# A helical minibinder against elongation factor 1-beta

The surface covered on elongation factor 1-beta from Methanococcus aeolicus has a largely nonpolar patch of strands and loops, next to an acidic stretch running from a strand onto a helix. The binder lays two helices across both regions. All structures and outcomes here are computed, and none has been confirmed by experiment.

Target sequence: MGIVMVKLKVMPVSPEVNKDELSAKIKETVESMDIICRNIEVEPLAFGLYAVFPLIEMEEKEGGTEPVEEALANLDDVESVESVEVSLV

Starting binder: SAELERAVRRMFRRILKINRRRIRRRVAAQGLSPEVAEVVEWELTRPLARLMKRLKREFLAELARREQ

Computed backbone of the complex, before any changes:
């Protein structure tokens, strides 16, 4: 029963999705679930596409990151979500 | 039931994860720059991801109707 830091990778449905608006929606969604959003980094890729990397802090518990990943994946502008790094604190 | 709904959501997420891993492995074999490889993976994954989201929505809607 500890605290974990989770780095997520969120891909938009299109390069045309506004990265600042998407980042704001991600933060809002994470925080609505009582999860601390430490920061959000946006990484440009190629052809105008980018990836968004929220760093979140949450209690280690059954189901892990599944609920927050599902919530983010349900956003209209999100194509996919995956957990790319998990660290115990 | 909430437990059955969670199981359905987990099933669709698992299917997508497995296929994304396969796509990622094949793309990695192509010698692309990391940035381009990410775009190619994104493009190749999109049709499946969108199908899974649609099927998940329909399946959950049907479960909700049957529980009434």

Each variant is made from the incumbent, the best design so far, and compared with it.

## 1. E35G

E35G leaves predicted affinity about the same, and the starting design remains the incumbent. Binder Glu35, in the second helix, rests against target Leu45, whereas glycine only grazes target Leu45 and Ala46. A charged side chain is an indifferent partner for leucine, so probably little is given up.

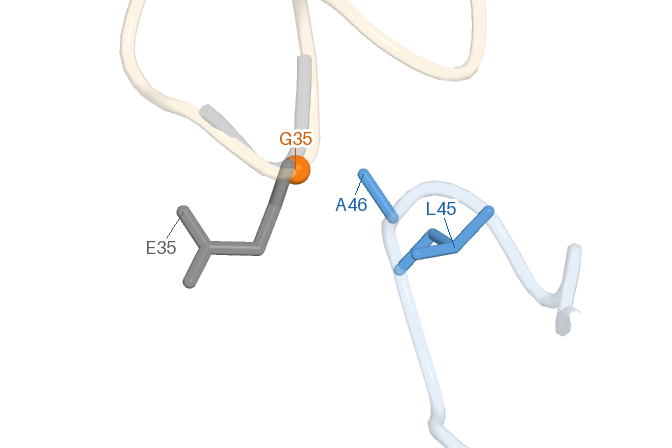
E35G beside target Leu45 and Ala46, with the old side chain in gray, the new residue in orange and target residues in blue. In every panel, a dashed line is a polar contact in that particular model; a bond that most other predictions lack is treated as absent in the text.

## 2. W42I

W42I is predicted to impair binding severely and is discarded. Binder Trp42 lies against target Met11, Val13, Ser14, Pro15 and Leu49, and hydrogen-bonds to the backbone of target Pro12. With isoleucine, the binder cannot be placed reliably. Hydrophobicity alone seems insufficient, as isoleucine has neither the broad ring nor the side-chain hydrogen-bond donor of tryptophan.

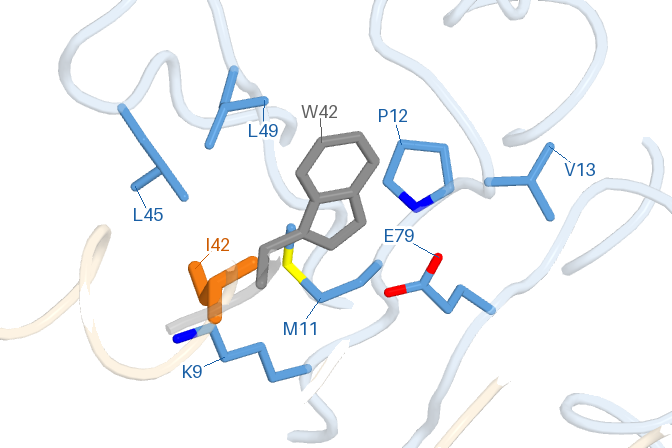
W42I among target residues including Met11, Pro12, Val13 and Leu49.

## 3. R9Y

R9Y is predicted to be tolerated without benefit, so the incumbent stands. Binder Arg9, in the first helix, forms a salt bridge with target Glu70. Tyrosine stays against that glutamate and hydrogen-bonds to its backbone, which may compensate for the lost charge pair.

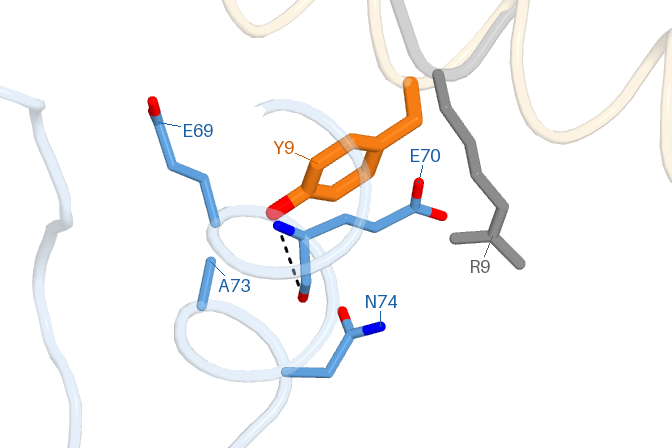
R9Y near target Glu69, Glu70, Ala73 and Asn74.

## 4. E43L

With E43L the modelled interface improves, and the variant becomes the incumbent. Neither residue at binder position 43 makes a lasting target contact. Nearby, binder Arg46 gains a salt bridge to target Glu79 and a hydrogen bond to the backbone of target Val13, while binder Arg13 loses its bridge to target Glu70. Removing a negative charge one helical turn away may free Arg46 to engage the target.

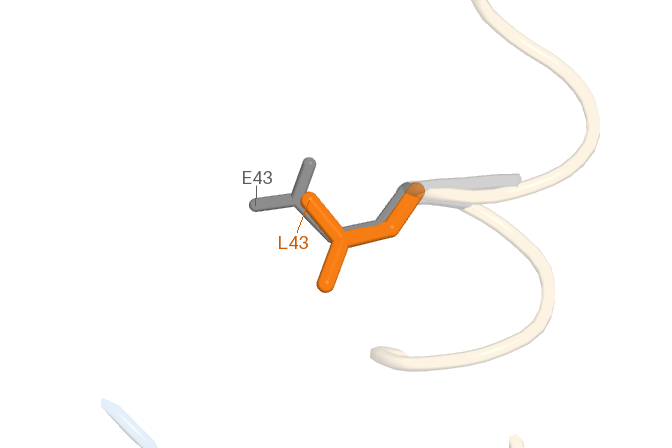
E43L, with no target residue close enough to be drawn.

## 5. R20A, Q30S, E35G and E38K

Combining R20A, Q30S, E35G and E38K lowers predicted affinity, and the set is dropped. Alanine removes the salt bridge from binder Arg20 to target Glu82. The charge reversal at binder position 38 trades a bridge to target Lys9 for one to target Glu43. Binder position 30 has no steady contact either way, and E35G alone was neutral earlier. The disrupted charge pairs are plausible causes, though neither is tested separately.

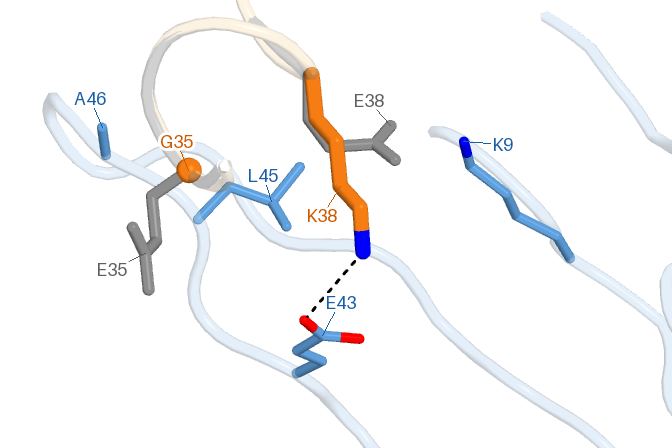
E38K and E35G near target Lys9, Glu43, Leu45 and Ala46.

## 6. E35G

On the incumbent carrying Leu43, E35G makes no appreciable difference to predicted binding and is not kept. Glycine again reduces the contact with target Leu45 to a light touch. Elsewhere, salt bridges both form and break, with no evident net effect.

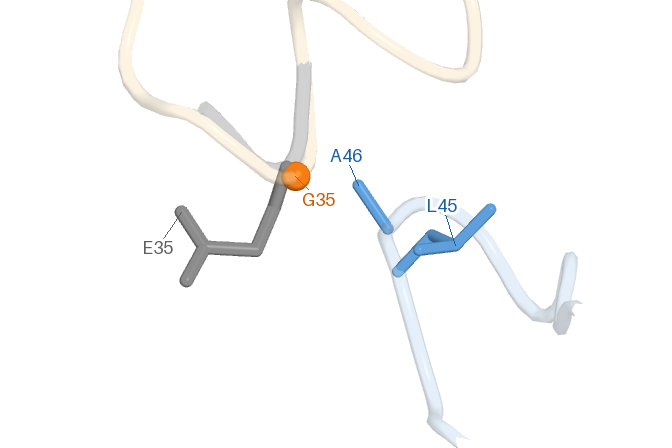
E35G next to target Leu45 and Ala46.

## 7. L48Y

L48Y is predicted to be advantageous and is carried forward. This second-helix position has no persistent target contact as either leucine or tyrosine, and the other contacts are unchanged. They therefore offer no explanation for the gain.

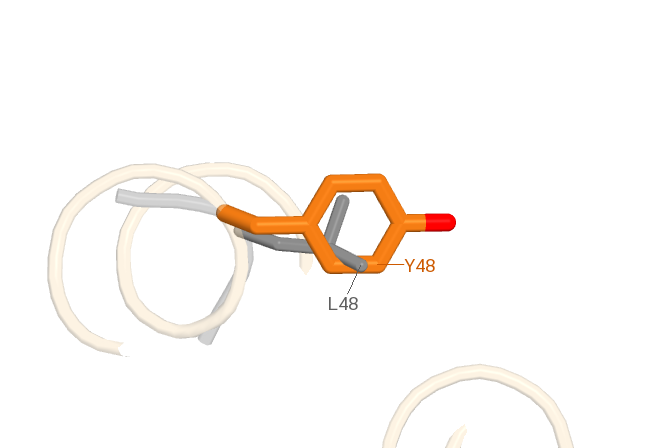
L48Y, with no target residue near enough to show.

## 8. E35G

With Tyr48 now in the binder, E35G leaves the modelled interface about as good as before, and the incumbent is retained. Contact with target Leu45 loosens, and binder Arg13 parts from target Glu66, apparently at little cost.

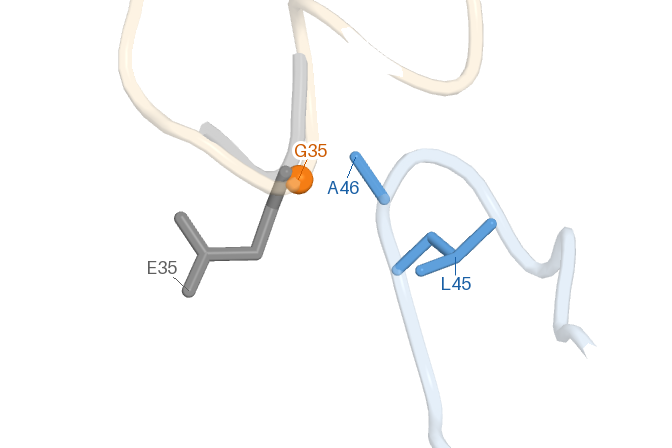
E35G alongside target Leu45 and Ala46.

## 9. L4R, N19V, E35G and T45L

The variant with L4R, N19V, E35G and T45L is more likely to bind, by the model, and all four edits are adopted. Binder positions 4 and 19, in the first helix, make no steady target contact before or after. Binder Gly35 skims the target as before, and the binder's new Leu45 just reaches target Ser80. The added nonpolar side chains might stabilize the helical pair, but this variant cannot assign credit to any one edit.

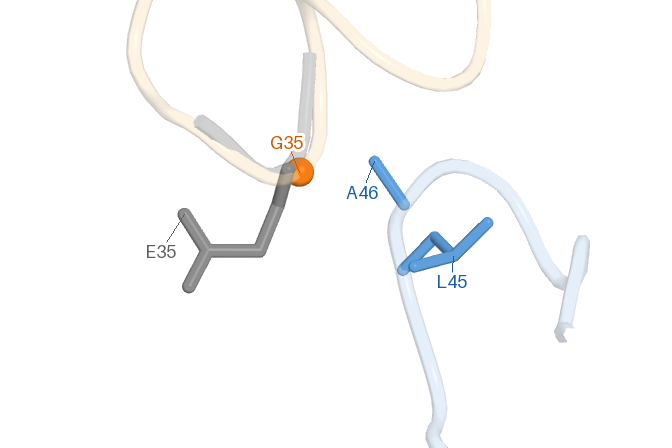
E35G, one of the four edits, by target Leu45 and Ala46.

## 10. R9N, G35V, R50Y and K53F

Together, R9N, G35V, R50Y and K53F are predicted to be severely damaging and are rejected. In the incumbent, binder Arg9 and Arg50 pair with target Glu70 and Glu79, binder Lys53 hydrogen-bonds to the backbone of target Ala73, and binder Gly35 lies near target Leu45. The variant yields no trustworthy bound arrangement. Losing three positive charges opposite an acidic surface is a likely cause, although the individual effects are unresolved.

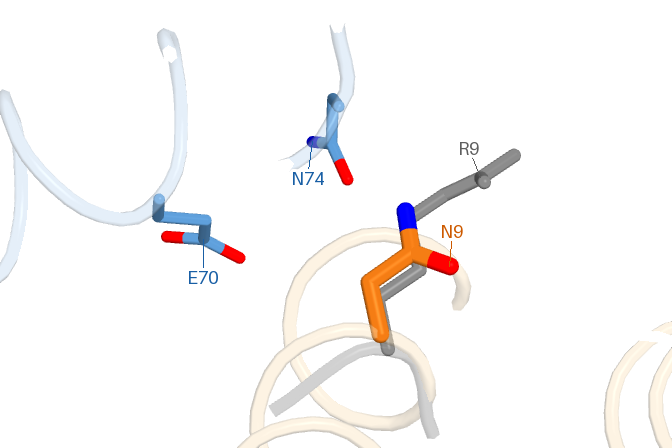
R9N near target Glu70 and Asn74, with the old binder laid onto the new pose.

## 11. R6N

R6N is predicted to improve binding slightly and joins the incumbent. Neither arginine nor asparagine at this first-helix position holds on to the target, so the contacts leave the small gain unexplained.

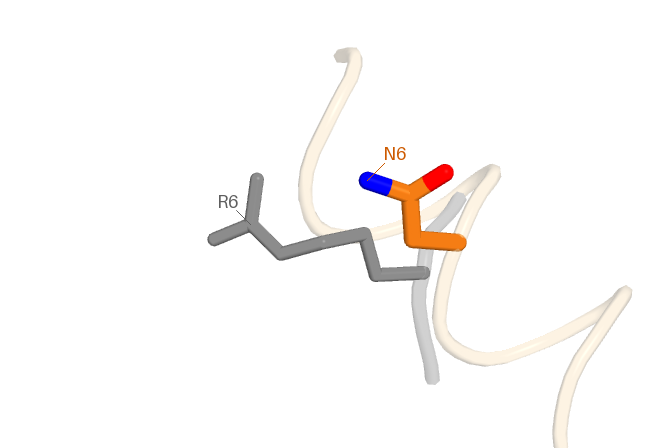
R6N, with no target residue within drawing range.

## 12. R50L

With R50L the modelled interface deteriorates, so arginine stays. Binder Arg50 lies along target Glu79 and forms a salt bridge with it, whereas leucine finds no stable partner. Binder Arg46 and Lys53 gain hydrogen bonds to the target backbone, but these apparently do not replace the charge pair.

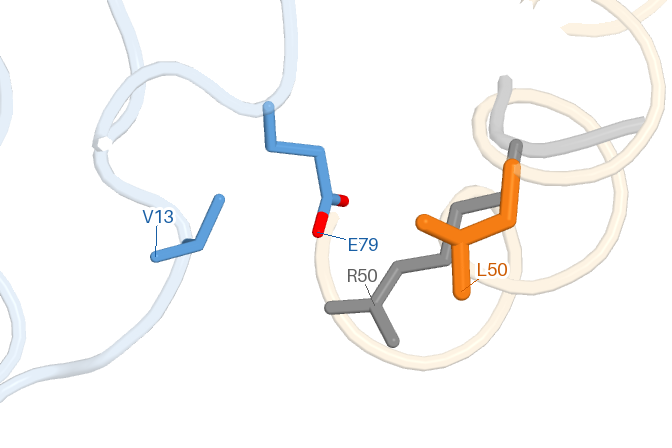
R50L near target Val13 and Glu79.

## 13. V19N

V19N, which restores the starting residue, gives lower predicted affinity, and valine is kept. Neither side chain engages the target steadily, yet binder Arg46 loses its bridge to target Glu79 and binder Lys56 no longer lies snugly against target Glu70. The reversal suggests that Val19 contributed to the gain in variant 9, perhaps indirectly through the binder's fold.

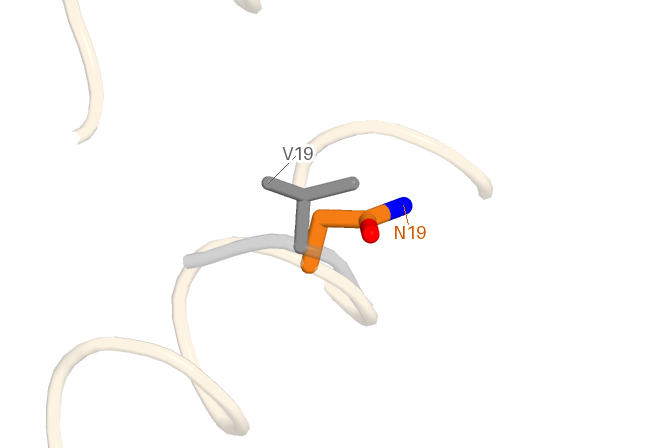
V19N, with no target residue close enough to appear.

## 14. K17R, V36Q, W42Y and K56Y

K17R, V36Q, W42Y and K56Y together make the design far less likely to bind, by the model, and the incumbent stands. No dependable complex emerges, so only the old contacts can be read. Binder Lys17 has no regular partner, but Val36 meets target Phe47, Trp42 covers much of the nonpolar patch, and Lys56 pairs with target Glu70. A polar replacement for valine, a smaller ring and a lost charge could each contribute.

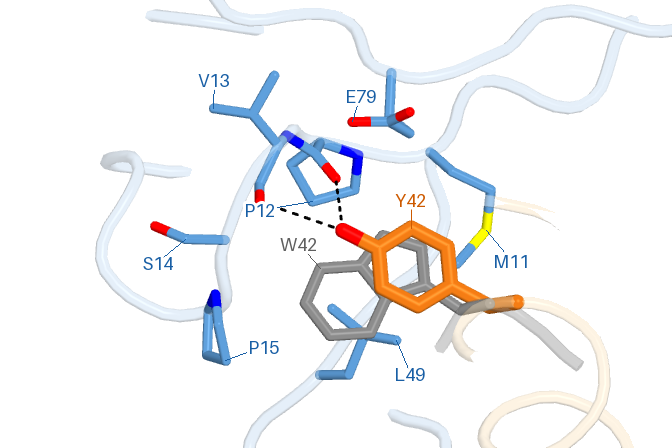
W42Y among target residues including Met11, Pro12, Val13, Pro15 and Leu49.

## What the target asks of a binder

The best design is variant 11, which carries L4R, R6N, N19V, E35G, E43L, T45L and L48Y. Its interface is modelled with confidence, and its predicted binding is far better than that of the starting design.

Final binder: SAERENAVRRMFRRILKIVRRRIRRRVAAQGLSPGVAEVVEWLLLRPYARLMKRLKREFLAELARREQ

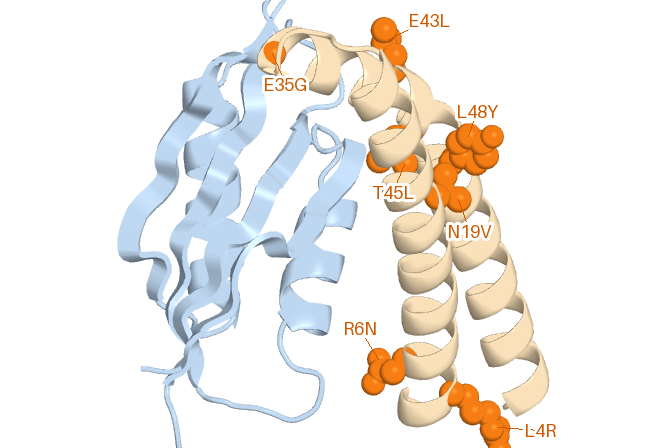
The final complex, with the target in pale blue, the binder in pale orange and side chains that differ from the start as orange spheres.

On the nonpolar patch, the predictions favor tryptophan at binder position 42, where it combines broad contact with a hydrogen bond to the target backbone. Beside it, the small nonpolar Val36 and Val39 of the binder meet target Phe47, though neither is tested alone.

Opposite the acidic stretch, they favor long, positively charged side chains. Binder Arg46 and Arg50 pair with target Glu79, Arg20 and Arg24 with target Glu82, and Arg9, Arg13 and Lys56 with the target's Glu66 and Glu70 region. The evidence is most direct for Arg50. Binder Glu38 supplies the opposite charge for target Lys9. Some binder positions are permissive: 9 accepts tyrosine and 35 accepts glycine.

The predictions argue against shrinking Trp42 or stripping several salt bridges at once. The modelled gains come from binder positions with little or no target contact, notably Leu43, Tyr48 and Val19. The favored course is thus to preserve the tryptophan and the charge pairs while varying the residues around them.